Designing a helical minibinder for a peptidase C39-like domain

A protein surface that mixes oily side chains, charged groups and exposed backbone poses a chemical problem: a binder has to cover the nonpolar parts while making up for the water it strips from the polar ones. The target here, a peptidase C39-like domain-containing protein from Clostridia, presents such a surface, built mostly from loops. The binder has 63 residues, arranged as two helices joined by a loop. Nothing here is measured; all structures and outcomes come from computational prediction.

Target sequence: MIERFNYRSNRDIDLGSEPINGQGTGSVSVCRYGLFPMSYNGCEIIAVYNLRLLLGTPRPLCDIAREIYPYGCLVFGVFGTHPYALKRYFNSNGLPVHMIKDYYMFRKVFAGKRYGILSFWNDTTVFKGLHTVCVENTPEGLKVYNRSNKKTEPVIYNSIDDYMDFGRFICGYYVD

Starting binder: SIESIVEKIRSFLRPDIEDLFELMMDGGYFDDDNDDDEKRKEIEEKVRKIENKALFLLFFLRR

Here is the predicted structure of the unmutated complex.
């Protein structure tokens, strides 16, 4: 029921054709997931959206949100989406995207891959919470999409460790 | 504001949600072929308890 109302509202919002950066700004900030705007809880949904765009298999944000909501949404959207729910999403959609739970193993495997998703608890800021982002290995470093609510462009870091700082790894996804 | 409400609920429920995350991660809850009905029921009961706390906080904080 909630996802049907959100779907109808969300599908009317033009998000363009570029990866979304700055979930607290622009058109995406008024999209809804659960009982709240995606500015508060959309990072997992946006990460999937961004990854699919980069892979050349785009899917509307409203469809992704509707598909994940029944099994992945946490506490009416207060905590966004459980990061492990994305495993179910990628499997159900036949995408070659695979989850790794071990941080050391993820770093080793992802070093040889271009695109992925990183999920971790951010314990180093006053804004404690779950962070899930689409990432890309580039010659310049690790490119992080939707790095924060405010940054409207991707940010490049030297490494995953540099980006996560003192955060606690939950899982990572890589694309074959 | 919605920002303030969300942050207060997150702060109050953070320990509960971390426990739930661990329980879901250990049991393959998100696997399509998970048939551990007892673990699933345990997780769903914990979800319901956390959701009830969240609804109470939403009602209280709006008043």
């Amino acid at each position: 029921m909630i996802e049907r109302f959100n779907y109808r509202s969300n599908r009317d919002i033009d998000l363009g054709s570029e990866p979304i950066n700055g979930q607290g700004t622009g058109s995406v900030s008024v999209c809804r997931y659960g009982l709240f705007p995606m500015s508060y809880n959309g990072c997992e949904i946006i990460a999937v959206y961004n990854l699919r765009l980069l892979l050349g298999t785009p899917r509307p944000l409203c469809d992704i949100a509707r598909e994940i909501y029944p099994y992945g949404c946490l506490v009416f959207g207060v905590f966004g989406t459980h990061p492990y729910a994305l495993k179910r999403y990628f499997n159900s959609n036949g995408l070659p995207v695979h989850m790794i739970k071990d941080y050391y193993m993820f770093r080793k495997v992802f070093a040889g891959k271009r695109y992925g998703i990183l999920s971790f608890w951010n314990d180093t800021t006053v804004f404690k919470g779950l962070h899930t982002v689409c990432v890309e290995n580039t010659p310049e470093g690790l490119k992080v999409y939707n790095r924060s609510n405010k940054k409207t462009e991707p940010v490049i870091y030297n490494s995953i460790d540099d980006y996560m700082d003192f955060g606690r790894f939950i899982c990572g996804y890589y694309v074959d | 504001s919605i920002e303030s409400i969300v942050e207060k609920i997150r702060s109050f429920l953070r320990p509960d949600i971390e426990d739930l995350f661990e329980l879901m991660m250990d049991g393959g809850y998100f696997d399509d072929d998970n048939d551990d009905d007892e673990k699933r029921k345990e997780i769903e009961e914990k979800v319901r308890k956390i959701e009830n706390k969240a609804l109470f906080l939403l009602f209280f904080l709006r008043r």

Every change is made in the binder, and each variant is built from the best design so far and compared with it.

1. How should V47H rank against the starting design? Far above it in predicted binding, so the change is kept. The valine, in helix 2, has no lasting contact with the target, whereas histidine rests against target L74 and V75 and hydrogen bonds to the V75 backbone. Its longer, partly polar side chain probably suits a loop that offers both greasy surface and backbone groups.

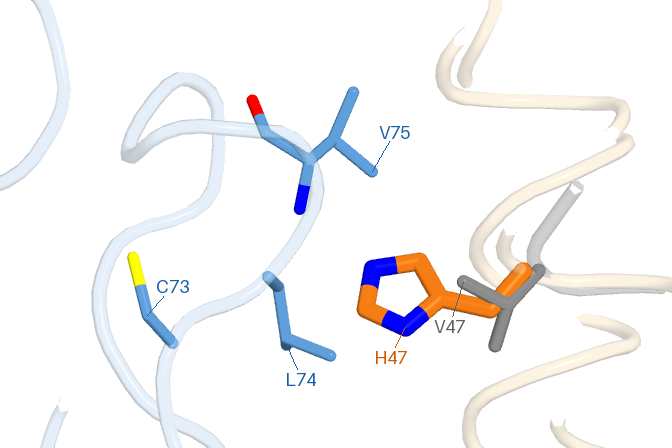
V47H beside target C73, L74 and V75, with the old side chain in gray, the new one in orange and target residues in blue. In every panel, a dashed line is a polar contact in that particular model; some don't hold up in repeat predictions, and the text doesn't count them.

2. With budget only for variants that improve binding, does R10W+S11V qualify? It doesn't; predicted binding goes down. In helix 1, R10 hydrogen bonds to the backbone of target Y40 and V78 and lies against F79. Tryptophan keeps target F79 and adds F127 but loses those bonds, a plausible cost. Binder E3 also leaves target Y40, and position 11 makes no steady contact either way.

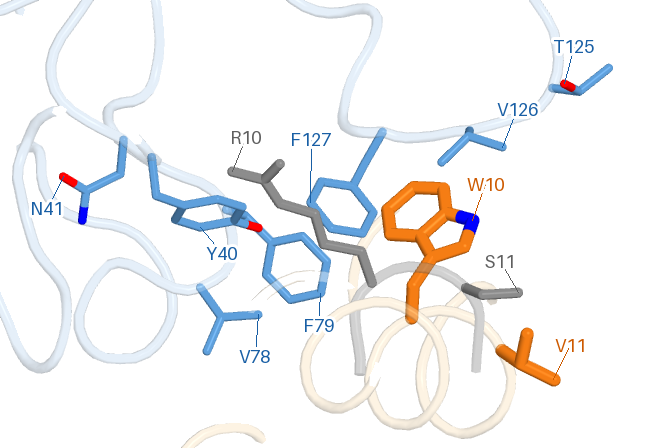
R10W+S11V with target Y40, V78, F79 and F127.

3. Does R10F+F30M weaken or strengthen binding? It is predicted to weaken it greatly, and no reliable binding arrangement emerges. Phenylalanine cannot supply the side-chain hydrogen bonds of R10, and methionine replaces the ring in the binder's loop that nestles among target Y71, H82, Y84 and A85. Either loss could be responsible.

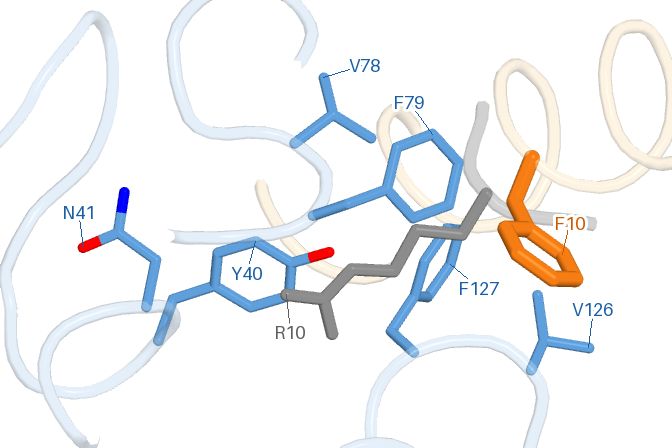
R10F with target Y40, V78, F79 and F127.

4. If we introduce V6D+R14N+I17V+F30S, should the binder improve? No, expect a steep decline, with its placement left uncertain. The changes put a charge where V6 meets target F36, remove the R14 salt bridge to target D123, shorten the side chain against target F79 and delete the F30 ring. Their effects cannot be separated.

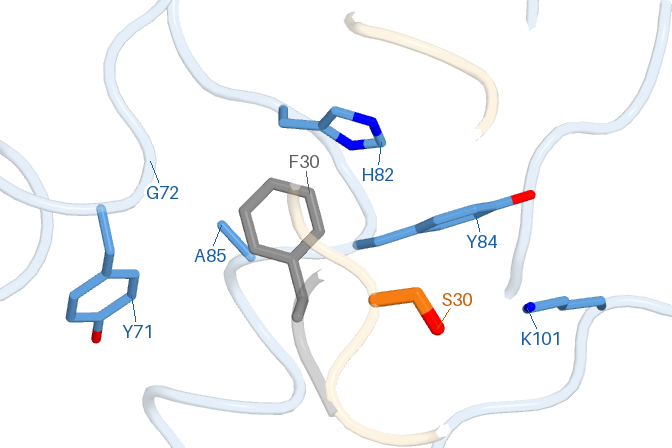
F30S with target Y71, H82, Y84 and A85.

5. What does E7Q+S11I do to binding? Nothing notable; predicted binding holds steady, and the changes are not kept. In helix 1, E7 only grazes target K128, while glutamine settles against target F127. Position 11 still has no steady partner. An added contact need not bring a gain.

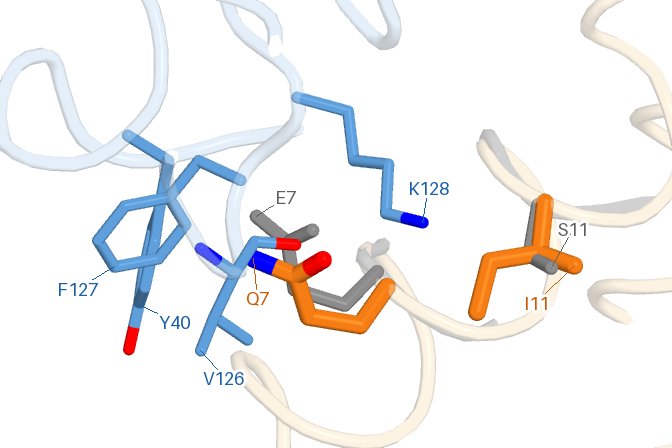
E7Q+S11I with target Y40, F127 and K128.

6. Does V6G+D37P undermine what the best design so far does well? No, it builds on it in the prediction, and both changes are carried forward. Position 6 trades side-chain contact with target F36 for a backbone hydrogen bond to target Y40, and binder E3 gains contact with target P37. Glycine may let helix 1 approach more closely. The new proline in helix 2 has no steady target contact, so any contribution from it is presumably indirect.

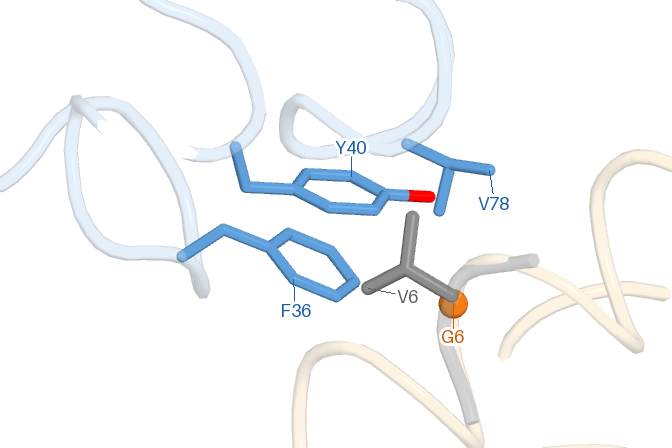
V6G with target F36, Y40 and V78.

7. Where does L13N+F30W+D32E+E51A rank against the best design so far? Far below it in predicted binding. Position 13 lets go of target F79, and position 51 of target V75 and F76. Tryptophan at 30 retains target Y71 and H82 but loses Y84 and A85, while position 32 remains marginal. Thinner packing in several places probably explains the fall.

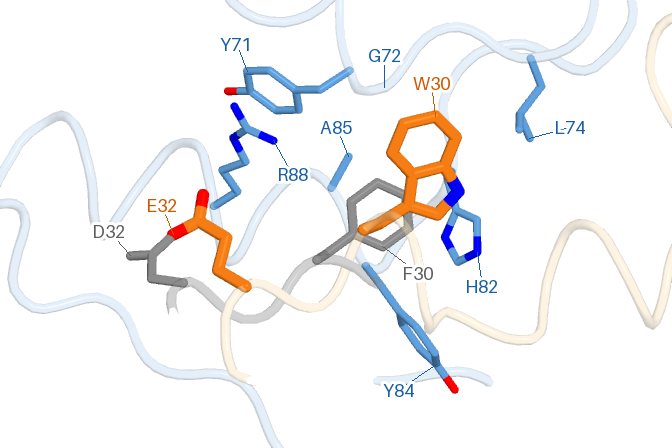
F30W+D32E with target Y71, H82, Y84 and R88.

8. If only improvements are worth paying for, does E7R+I17G+M25A+L58Y qualify? It does; predicted binding goes up, and this becomes the best design so far. In helix 2, tyrosine lies against target L35 and F36, where leucine merely brushes L35. In helix 1, position 7 stays on target Y40, G17 gives up most contact with target F79, and A25 keeps target Y84 but not H82.

The smaller side chains may let the helix resettle: binder E3 gains a hydrogen bond to target S39, E18 reaches target V126, and F21 reaches target F127. Meanwhile binder R10 exchanges its bonds to target Y40 and V78 for one to the F127 backbone, and binder H47 leaves target L74. No single change can take the credit.

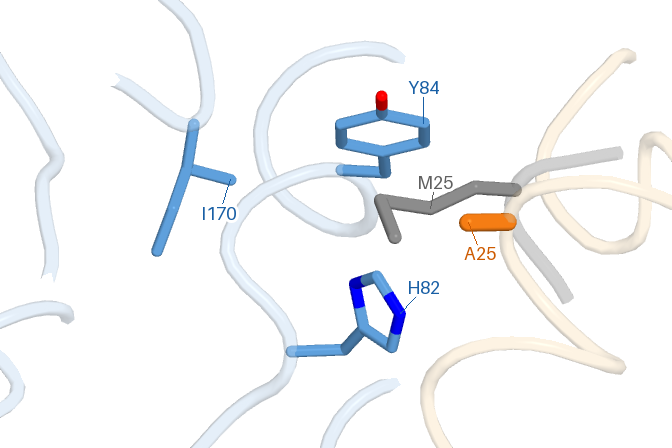
M25A with target H82, Y84 and I170.

9. Does R10K+R14S strengthen binding or weaken it? It weakens modelled binding sharply. R10 spans target Y40, F79 and F127 and bonds to the F127 backbone; lysine contacts only target V78 and F79. Serine at 14 touches target F79 but lacks the arginine's light reach across target T125 to K128. Releasing that loop at both positions may be the cost.

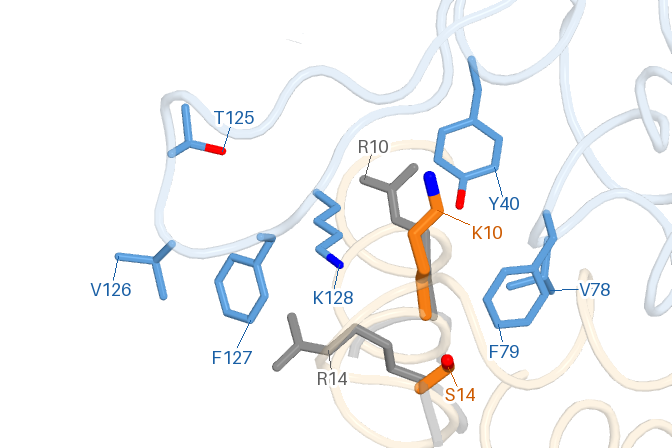
R10K+R14S with target Y40, F79 and T125 to K128.

10. Should we expect I2E+R10K to improve the binder? No, expect no meaningful change, so neither is kept. Glutamate at 2 loses target F36, keeps P37 and forms a salt bridge with target R32, while binder D32 gains a hydrogen bond to target N91. Lysine holds target Y40 and F79 but not F127. Either lysine is tolerable while binder R14 remains, or the new polar contacts offset its cost.

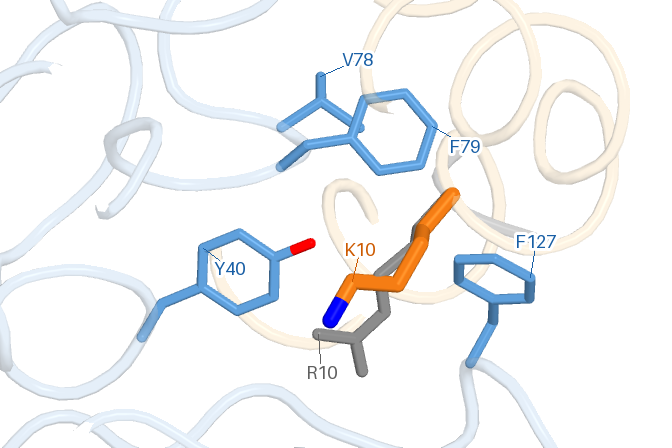
R10K with target Y40, V78, F79 and F127.

11. What effect does E3I have on binding? Little; computed binding holds steady, and E3 stays. Isoleucine covers target P37 and Y40 as glutamate does, without the hydrogen bond to target S39. That bond may be worth little, or extra nonpolar contact may replace it.

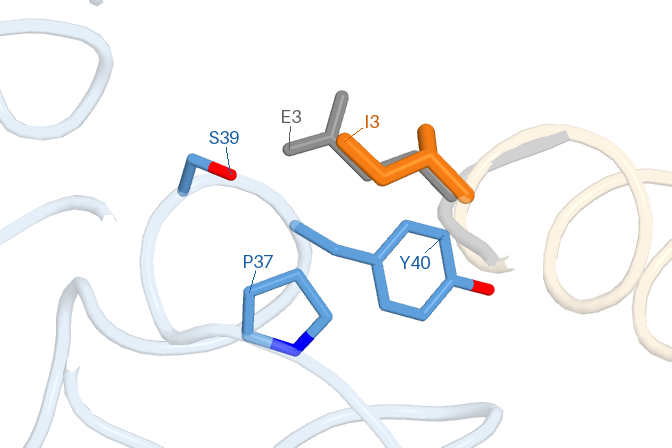
E3I with target P37, S39 and Y40.

12. Does I2Q+G6K+G17A+A25S undermine the best design so far? Yes, predicted binding falls. Position 2 moves from target F36 and P37 to Y40, and lysine at 6 touches target F36 and Y40 but loses the backbone hydrogen bond. A17 sits more firmly on target F79 and F127, S25 bonds to target H82, and binder F21 gains target L74. However, binder E3 loses target P37 and S39, and binder E18 loses target V126, suggesting that added bulk displaces helix 1.

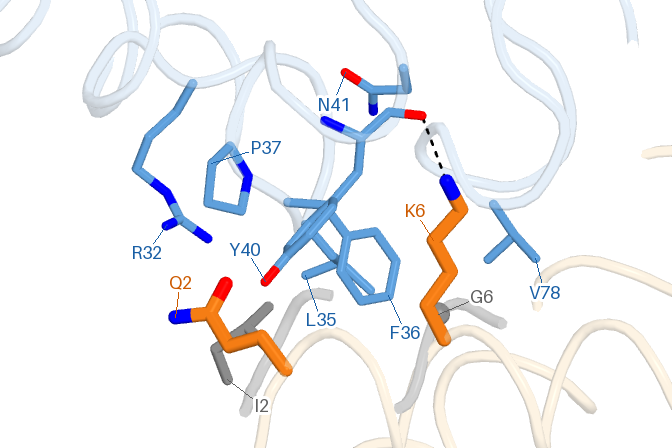
I2Q+G6K with target F36, P37 and Y40.

13. How should E51Q+A54R rank against the best design so far? Far below it, according to a prediction that cannot place the binder reliably. In helix 2, E51 lies along target V75 and F76, and A54 skims target V75 and V78. A long, charged arginine may fit poorly against this oily patch, though E51Q could also contribute.

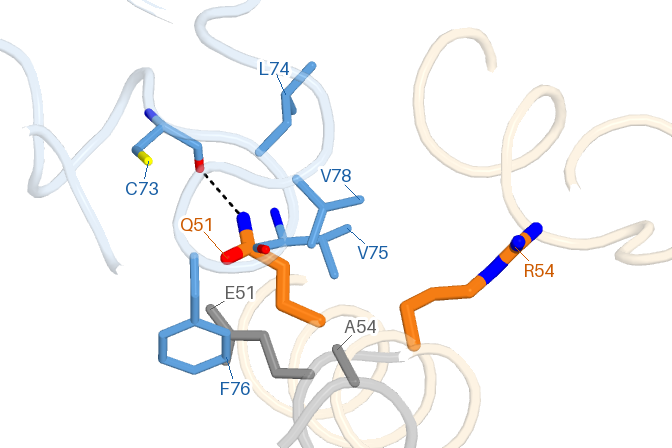
E51Q+A54R with target V75, F76 and V78.

14. Does E3K+R10F earn a place in a budget reserved for tighter binders? It doesn't; expected binding drops steeply, with no dependable complex. The changes reverse the charge beside target P37, S39 and Y40 and remove the arginine that bonds to the target F127 backbone. Aromatic neighbours apparently do not ensure that another ring will suit position 10, although R10F is not tested alone.

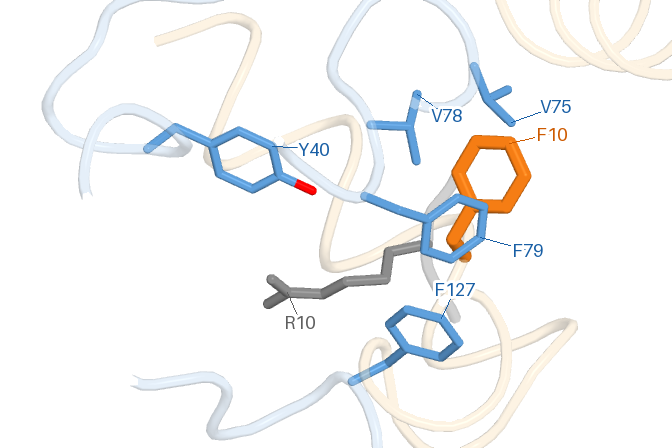
R10F, laid onto the earlier design's pose, with target Y40, F79 and F127.

15. Is binding weaker or stronger with F30D+Y58L? Much weaker in the prediction, and the new contacts are uncertain. Aspartate puts a charge where F30 sits among target Y71, H82, Y84 and A85, which is probably costly to bury. Leucine removes the ring covering target L35 and F36, but earlier designs dock with L58, so suspicion falls mainly on F30D.

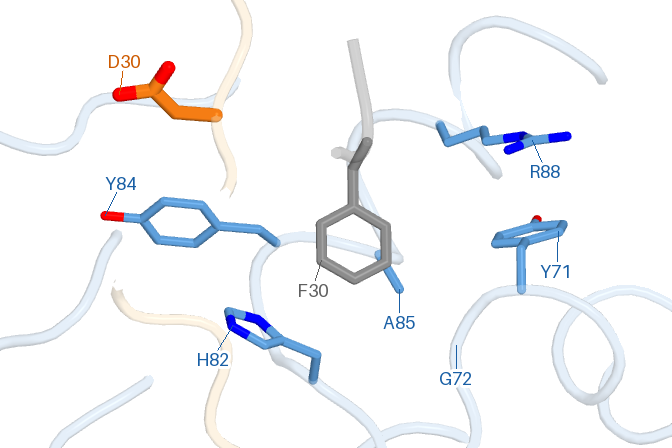
F30D, laid onto the earlier design's pose, with target Y71, H82 and Y84.

16. Would introducing G6D+F21L+L55I+Y58D improve the binder? No, expect a large decline, without a trustworthy bound structure. Binder F21 fits among target H82, P83, W121, F127 and I170, a space leucine may underfill. The aspartates bring charge to positions facing target Y40, L35 and F36, while binder L55 has only glancing contacts to lose. Any of these could matter.

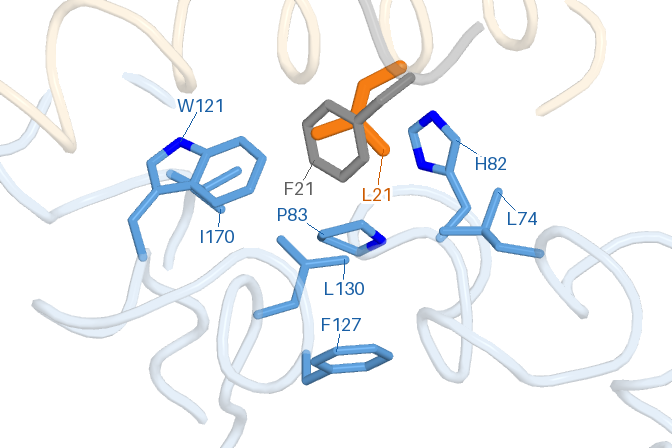
F21L with target H82, P83, W121, F127 and I170.

17. What does F30Y do to binding? It weakens predicted binding severely, leaving no convincing docked arrangement. This variant isolates position 30 and adds only a hydroxyl. The site formed by target Y71, H82, Y84 and A85 may lack the room or a hydrogen-bond partner for it. A close fit to phenylalanine would also agree with the declines in variants carrying methionine, serine, tryptophan or aspartate here.

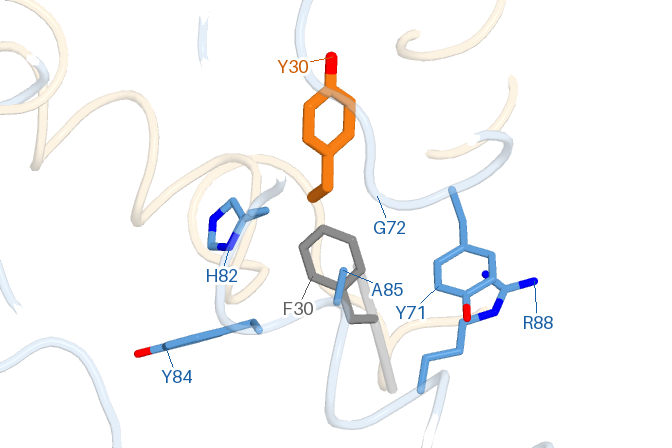
F30Y, laid onto the earlier design's pose, with target Y71, H82, Y84 and A85.

18. Does F21L+F30E+L55F+Y58F undercut the strengths of the best design so far? Yes, predicted binding falls a long way, and the binder's position is unresolved. The well-surrounded rings at 21 and 30 are both gone, one replaced by a charge. Phenylalanines at 55 and 58, positions near target L35, evidently do not compensate.

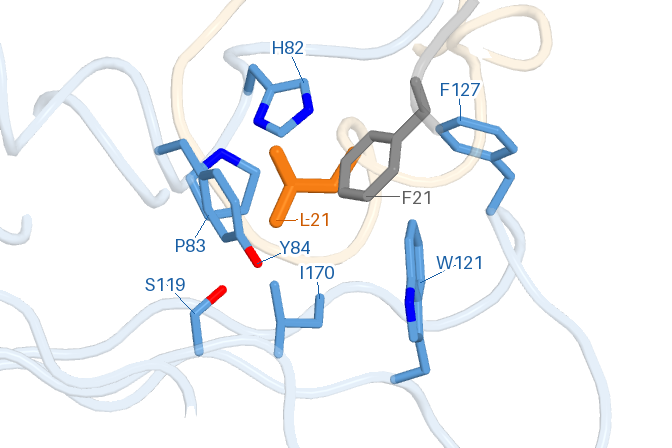
F21L, laid onto the earlier design's pose, with target H82, W121 and F127.

19. Where should E18K+L20G+M24Q+A25I rank against the best design so far? Far below it in computed binding, with no secure fit. The changes reverse a charge beside target V126 and F127, add polarity against target L74 and H82, and add bulk at target Y84. Glycine at 20, where leucine lightly touches target L74 and V75, may also loosen helix 1. The contacts do not single out a cause.

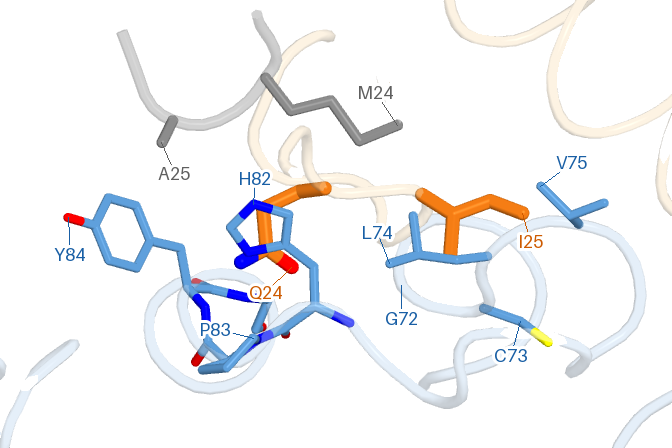
M24Q+A25I, laid onto the earlier design's pose, with target L74, H82 and Y84.

The best design overall is variant 8, which carries V6G+E7R+I17G+M25A+D37P+V47H+L58Y. It has a confidently modelled interface and is predicted to bind far better than the start.

Final binder: SIESIGRKIRSFLRPDGEDLFELMADGGYFDDDNDDPEKRKEIEEKHRKIENKALFLYFFLRR

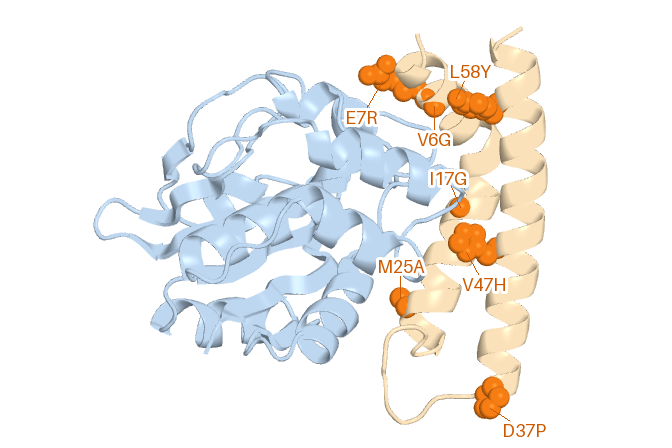
The final complex, with the target in pale blue, the binder in pale orange and side chains that differ from the start as orange spheres.

The predictions favor a binder that covers this target's nonpolar loops and hydrogen bonds to their backbone. The clearest evidence supports histidine at 47, bonding to target V75, and phenylalanine at 30, among target Y71, H82, Y84 and A85. Combined changes also point to phenylalanine at 21 near target W121, arginine at 10 reaching target F127, and tyrosine at 58 over target L35 and F36. Small residues at 6, 17 and 25 accompany gains, perhaps by letting helix 1 sit close. Binder I9, L13, M24, I50 and E51 supply further packing along target L74 to H82, and binder D31 pairs with target K87.

The predictions argue against replacing F30, even with tyrosine. Less directly, they disfavor rings at 10, leucine at 21, a bulky charged residue at 54, and charges at 6 or 58. Positions 2, 3 and 7 appear more tolerant, and extra contacts seem useful only when the rest of the interface stays well seated.